The binder covered a surface of molybdenum cofactor guanylyltransferase from Sphingomonadales made up of an exposed strand, neighbouring helices and loops, and part of the C-terminal segment.

The target sequence was: MTRLLGAILAGGRSQRFGSDKAVALLAGQSLIDRVVAALAPQVDSMVLVGRAGDIAAIPDRPLPDLGPLGGLNAALHHARAQGYPAVMTVGCDMPVLPPDLAERLRASGCPSYVEAIPIIGLWPADLADQLDIFLASDRRRSMRGWATEVGAAVLSLAEDLPNINTPDDLSLLARTFPRD

The starting minibinder, of 68 residues, was: MRRFMFSLMHRKPDGLHMLHRGYIDHPDGDPSAQEVIDHARRENPDIPADIPPEDLHVTAIPVDELPR

Computed backbone of the complex, before any changes:
Amino acid sequence: MTRLLGAILAGGRSQRFGSDKAVALLAGQSLIDRVVAALAPQVDSMVLVGRAGDIAAIPDRPLPDLGPLGGLNAALHHARAQGYPAVMTVGCDMPVLPPDLAERLRASGCPSYVEAIPIIGLWPADLADQLDIFLASDRRRSMRGWATEVGAAVLSLAEDLPNINTPDDLSLLARTFPRD
Amino acid sequence: MRRFMFSLMHRKPDGLHMLHRGYIDHPDGDPSAQEVIDHARRENPDIPADIPPEDLHVTAIPVDELPR
């Protein structure tokens, strides 16, 4: 019941960790490595989804390029096969997360998601087959649409979480880290 | 002294699996992976002693970089 699989959803081009320069600006770590570090304290196990990397990786399901729901679908089926009752999802472009985010999602409900950042959510693994059906339908394939479909509870975050899409975003974030 | 929130995980084919998490205080810069491993093993003697070093994954985030 309490076992939680963390899934870093990394499919698609816009979710690459940064260039060599961008990695150096974040203390020599890739964005994916920083997301792993932020998520690790909050989960029992993790996978990277939709992209190869240093941690165990699984491909999007059933096909690539279905957006973050393809990654969620892969994670739910993986979690069920491995005995995890729930999955917490995050994006690969979010190197800073509240350390109590998993607790706040659980307190909101399961399923639940962050309304402002729908890629962040908590999903029962037993929704895997329902997501198969949702992905096969003619519906819009968005995390928010899926969250509505399954009646996911909403978590509102007061924190302003940085989202890294450009070198300028990375430079701005680097300024917020403590220095000498 | 700076405080870091750390995780020590077992890298397996099906994912990174949590072994131990906690906090480590460190005087100069970031702690090394070995410093975190040694600290984690002192805190949790149940961590298997025979996991090869290449199968251990270490993270550490300075607490002062965490959002409120």

All structures and binding outcomes were computed predictions rather than measurements. Each design was made from the best one so far, called the template.

Under Pro13Leu/Leu16Phe/Pro67Ser, the predicted interface became far weaker. Leu16 had paired its backbone with target Met46, Pro67 had rested on target Val96 to Pro98, and Pro13 had only grazed the surface. The variant could not be placed reliably, leaving the cause unresolved.

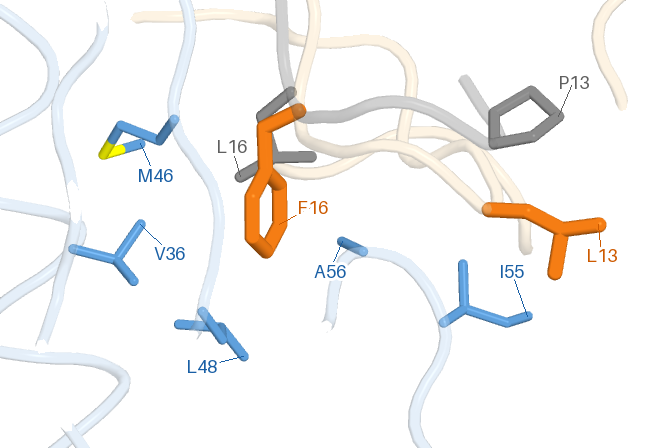
Leu16Phe and Pro13Leu are shown near target Met46, Ile55 and Ala56, with old side chains gray, new ones orange and target residues blue. Here and below, any dashes link polar atoms that lie close in one sampled model; the discussion ignores those that don't recur across predictions.

The Met5Gln/Leu16Ala design was predicted to bind more strongly and became the template. Gln5 kept target Pro41 but lost Pro99, while Ala16 retained the backbone pairing with target Met46 without packing against it. Arg11 gained a salt bridge to target Asp54, and His17 a hydrogen bond to target Ser45. The smaller alanine may have let the paired strands settle.

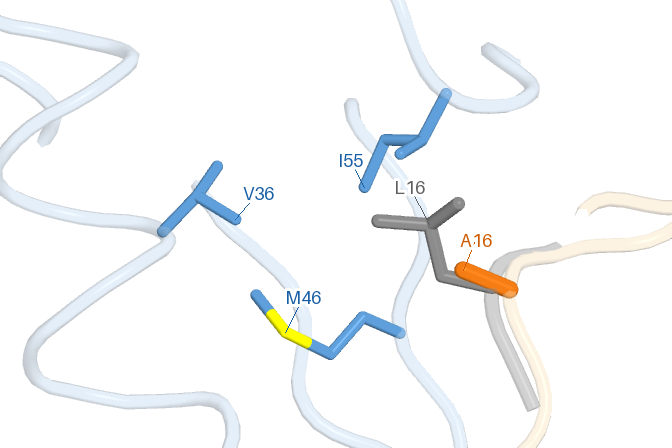
Leu16Ala is shown beside target Val36, Met46 and Ile55.

Once His17Asn/Pro67Tyr was introduced, the modelled grip was far looser than the template's. Asn17 still bonded to target Ser45 but no longer to Tyr84, and Tyr67 exchanged the proline's seat on target Val96 to Pro98 for Pro99. Either loss could have mattered.

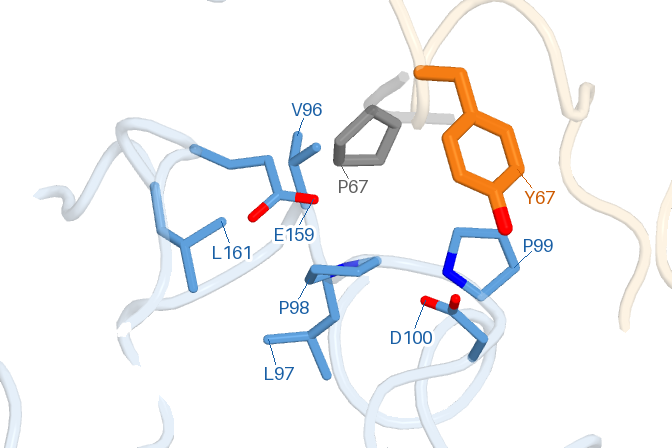
Pro67Tyr is shown with target Val96 to Asp100.

His17Lys/Arg21Asn/Glu65Phe made the binder inferior to the template in predicted binding. Lys17 kept only the bond to target Tyr84. Asn21, probably too short, lost arginine's bonds to the backbone of target Pro41 and Val43 and its salt bridge with Asp44. Phe65 lay against target Val96 and Phe177 but forfeited a salt bridge to Arg34.

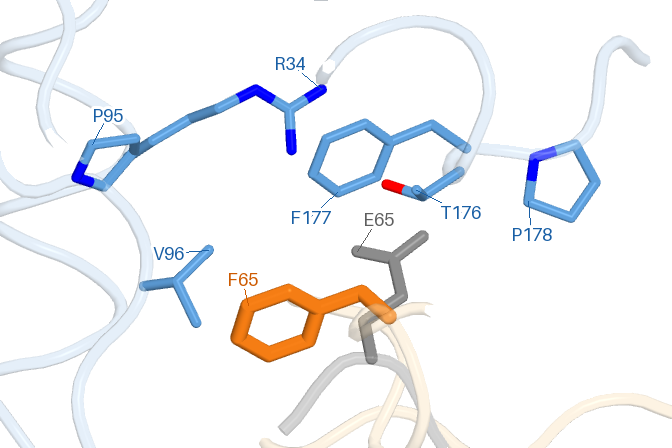
Glu65Phe is shown among target Arg34, Val96 and Phe177.

With Gln5Phe/Ser7Phe/Thr59Leu, the computed interface weakened greatly. The original strand residues had touched target Pro41, Ala40, and Val36 and Ala37, respectively. No dependable pose emerged, perhaps because larger side chains could not fit against this helix.

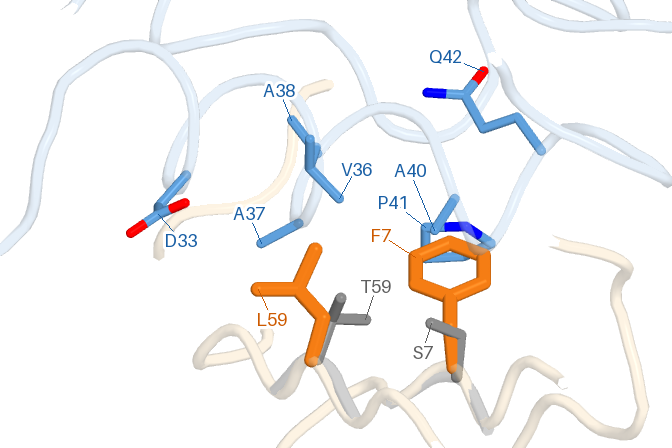
Thr59Leu and Ser7Phe are overlaid on the template's pose near target Val36, Ala37 and Ala40.

The Arg11Phe/Gly15Gln design was expected to bind far less strongly than the template. Phe11 traded the salt bridge with target Asp54 for packing on Ile55 and Ala56. Where glycine had scarcely made contact, Gln15 bonded to target Ser45, His78 and Tyr84. The binder shifted, however, and its new bonds apparently did not offset contacts lost there and at Asp14, Ala16 and His17.

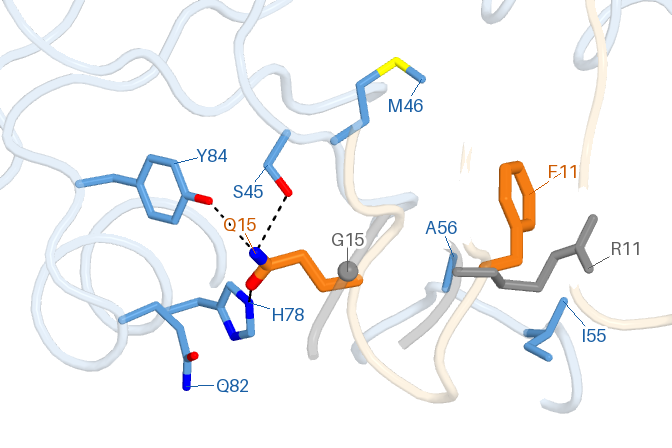
Gly15Gln and Arg11Phe are shown with target Ser45, Ile55, His78 and Tyr84.

After Arg11Phe/Arg21Ile, the binder was predicted to hold the target far more loosely. Phe11 lay on target Asp54 and Ile55, and Ile21 on target Pro41, but both arginine salt bridges disappeared, as did Arg21's bonds to the target backbone. Nonpolar contact seemed a poor substitute beside these aspartates.

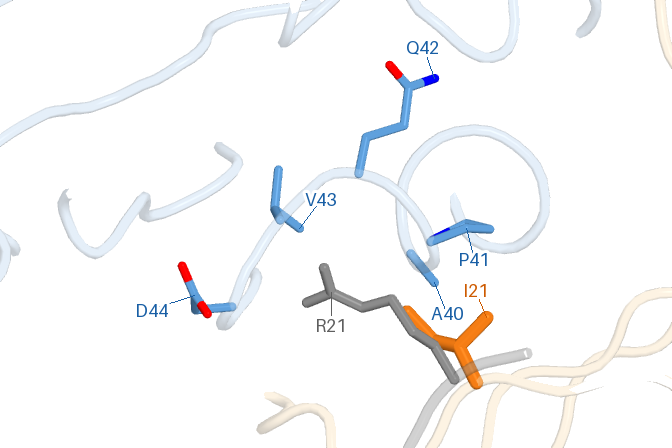
Arg21Ile is shown beside target Pro41, Val43 and Asp44.

In modelled binding, Ala16Val/His17Tyr left the design far inferior to the template. Val16 kept the strand pairing and added packing on target Met46, whereas Tyr17 touched target Ser45 and Tyr84 without histidine's hydrogen bonds. Their loss was a plausible cause, although valine's added bulk could not be excluded.

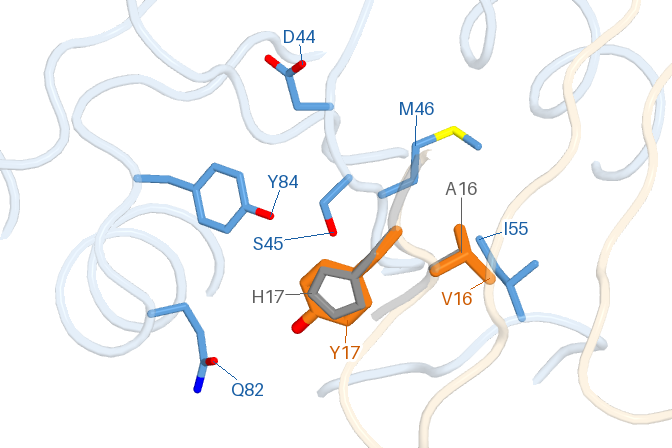
Ala16Val and His17Tyr are shown with target Ser45, Met46, Ile55 and Tyr84.

Under Arg21Tyr/His57Glu/Glu65Tyr, the predicted interface became much weaker, with no reliable placement. The mutations removed the salt-bridge partners of target Asp44 and Arg34. They also put a potentially repulsive carboxylate where His57 had bonded to target Asp54.

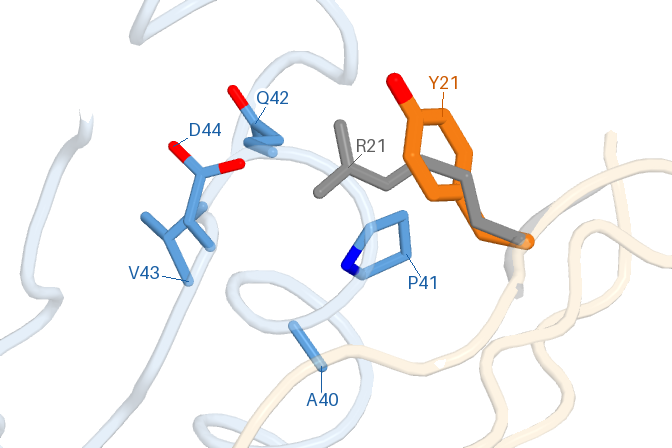
Arg21Tyr is overlaid on the template's pose beside target Pro41 and Asp44.

The Arg2Phe/Arg11Asn design was computed to bind about as strongly as the template, which was retained. Phe2 lost contact with target Pro178. Asn11 replaced the salt bridge with hydrogen bonds to the backbone of target Asp54 and Ala56, suggesting that a neutral polar side chain could serve here.

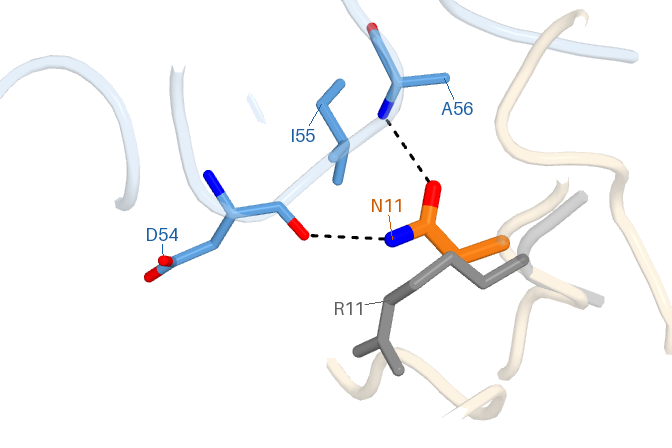
Arg11Asn is shown with target Asp54, Ile55 and Ala56.

Once His57Leu/Glu65Lys was made, the predicted grip tightened, and this design became the template. In a shifted pose, residue 57 left target Asp54 and Ile55 for Val36 and Thr176, a plausible setting for leucine. Lys65 had no stable contact, losing the salt bridge to target Arg34, while Arg11 and Asp30 gained packing on target Arg179 and Arg175, respectively. The benefit may have come from this reseating against the C-terminal segment.

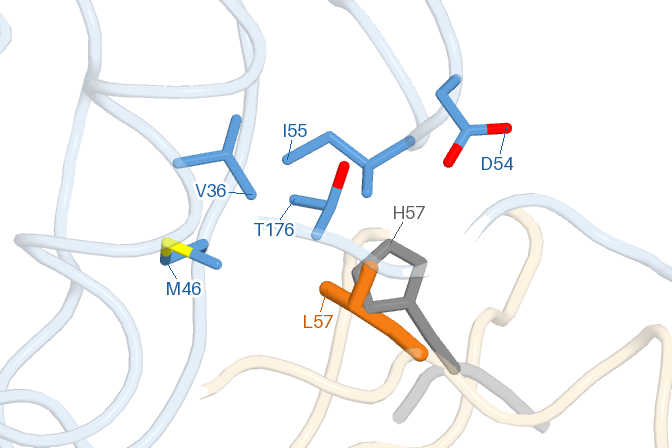
His57Leu is shown among target Val36, Asp54, Ile55 and Thr176.

Met18Gln/Ile61Arg/Lys65Glu made the binder superior in predicted binding, and all three mutations were carried forward. Gln18 preserved the backbone pairing with target Asp44 and added bonds to the backbone of Ala40 and Val43. Arg61 kept isoleucine's contact with target Ala174 while reaching Pro99 and the backbone of Leu97. The restored Glu65 touched target Leu172. Donating hydrogen bonds to exposed carbonyls probably helped, though no mutation was tested alone.

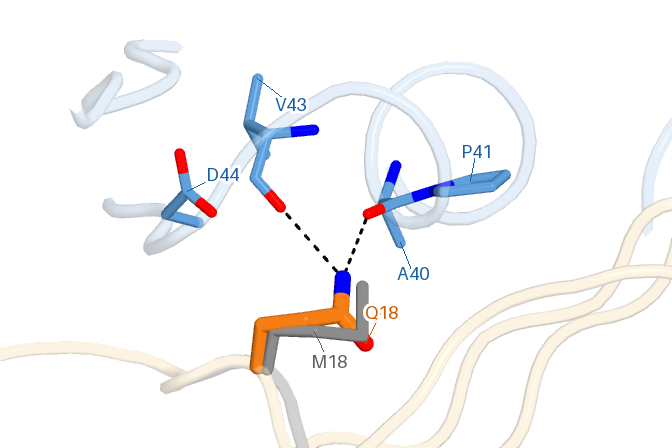
Met18Gln is shown beside target Ala40, Val43 and Asp44.

With Ala16Asp/Asp30Tyr/Arg61Glu, the modelled interface weakened sharply, and no trustworthy pose was found. Asp16 would have brought a charge beside target Ile55, Tyr30 could not keep the salt bridge to target Arg175, and Glu61 could not donate arginine's bond to target Leu97.

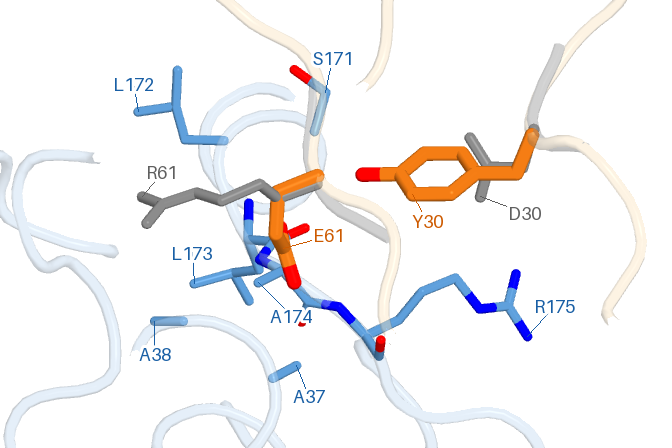
Asp30Tyr and Arg61Glu are overlaid on the template's pose near target Ala174 and Arg175.

The Asp14Ile/Glu54Thr/Leu57Phe design was predicted to bind far less strongly than the template. Ile14 gave up aspartate's contacts with target His78 and Gln82 for Ile58, and His17 lost its bond to target Tyr84, suggesting a displaced binder loop. Phe57 kept target Val36 and added Ile55, while binder residue 54 stayed peripheral.

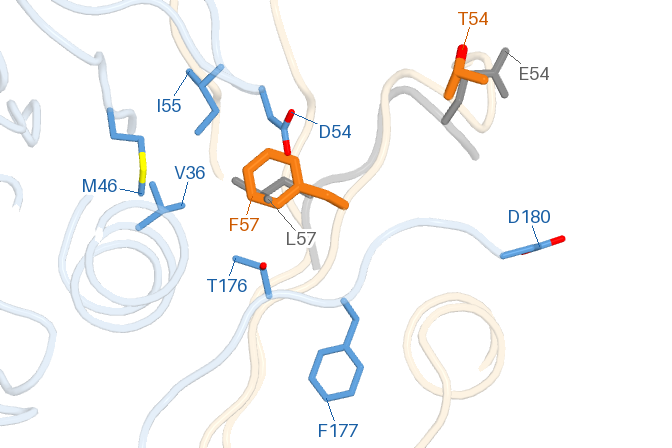
Leu57Phe and Glu54Thr are shown with target Val36, Ile55 and Asp180.

After Phe6Leu/Ala60Ile, the computed grip was about as tight as before, so the template stood. Residue 6 lost a marginal contact. Ile60 kept the backbone pairing with target Arg175 and added packing on it, possibly balancing the loss of the Gln5 and Arg61 hydrogen bonds to the target.

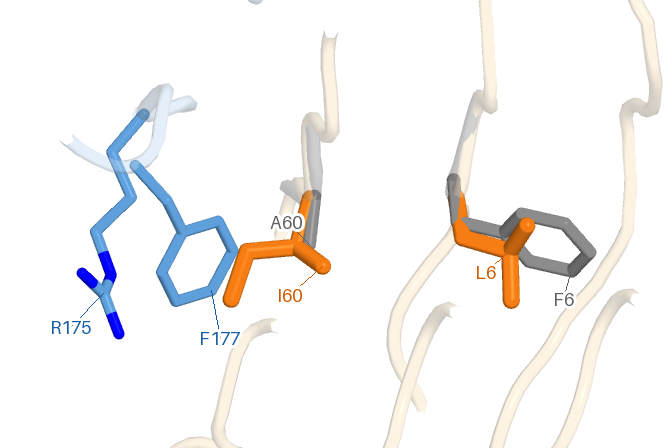
Ala60Ile and Phe6Leu are shown with target Arg175 and Phe177.

Pro31Lys/Ala33Val/Arg61Lys left the binder inferior to the template in expected affinity. Residues 31 and 33 lost touch with target Phe177. Lys61 merely brushed target Ala38, without arginine's contacts at Leu97, Pro99 and Ala174, so positive charge alone seemed insufficient there.

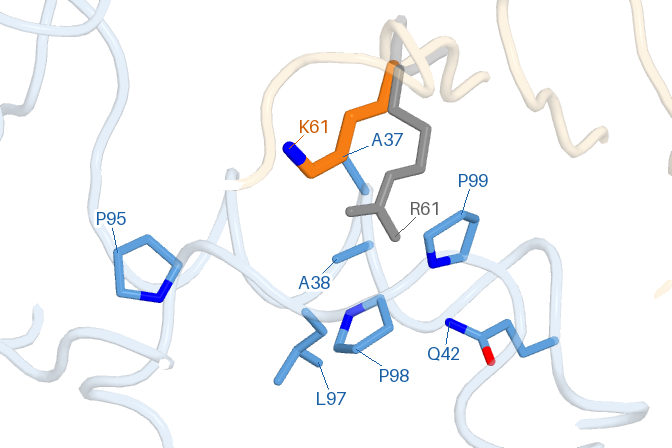
Arg61Lys is shown near target Ala38, Leu97 and Pro99.

Under Val63Thr/Pro67Gln, the predicted interface became neither clearly stronger nor weaker, and the template was kept. Thr63 only skimmed target Pro99, against which valine had packed, and residue 67 had no stable contact either way. The pose shifted, with new Arg61 contacts at target Arg34 and Ala37 perhaps offsetting losses at target Arg175 and Phe177.

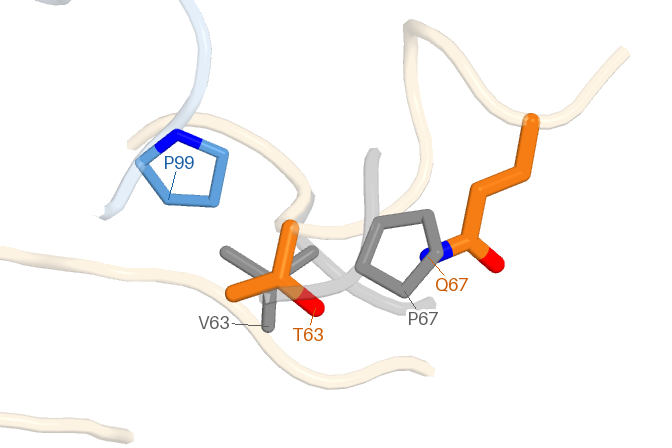
Val63Thr and Pro67Gln are shown with target Pro99.

The Arg11Trp/Gln18Ala/Pro67Lys design was modelled as binding far less strongly than the template. In a shifted pose, Trp11 lay against target Phe17 and Ile55 instead of bonding to Asp54. Ala18 kept the strand pairing but lost the bonds to target Ala40 and Val43, and residue 67 remained unengaged. The missing polar contacts offered the likeliest explanation.

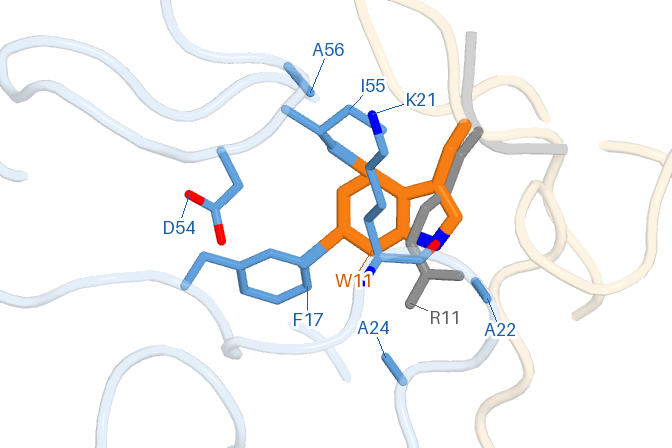
Arg11Trp is shown among target Phe17, Asp54 and Ile55.

The best design overall carried Met5Gln/Leu16Ala/Met18Gln/His57Leu/Ile61Arg. It had a confidently modelled interface and was predicted to bind far better than the starting minibinder.

Its sequence was: MRRFQFSLMHRKPDGAHQLHRGYIDHPDGDPSAQEVIDHARRENPDIPADIPPEDLLVTARPVDELPR

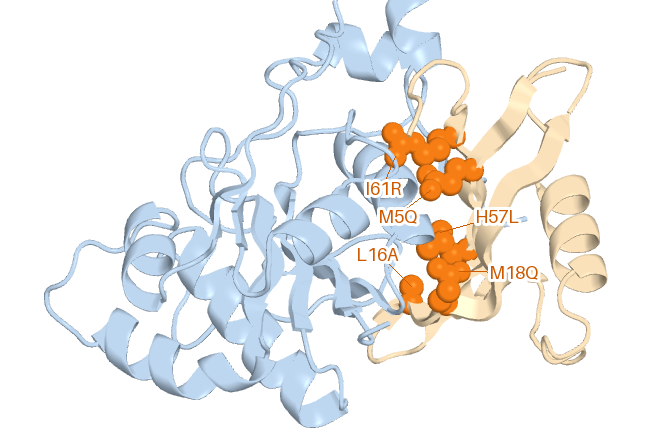
The final complex is shown with the target pale blue, the binder pale orange and the side chains that differ from the start as orange spheres.

Taken together, the predictions favored a binder that paired its backbone with two target strands, through residues 16 and 18 at target Met46 and Asp44, and residues 58 and 60 at target Phe177 and Arg175. Around this frame they favored hydrogen-bonding side chains: Gln18 and Arg21 for the target backbone from Ala40 to Val43, His17 for target Tyr84, Arg61 for target Leu97, and arginine or asparagine at position 11 for target Asp54. The preferred nonpolar residues were modest in size, with Ala16 against target Ile55 and Leu57 against target Val36.

The predictions disfavored aromatic residues at position 11, replacement of His17 or Arg21, added bulk at positions 5, 7 and 59 facing the target helix, and acidic residues at 16, 57 or 61. Because every design combined mutations, these preferences remained inferences about individual positions.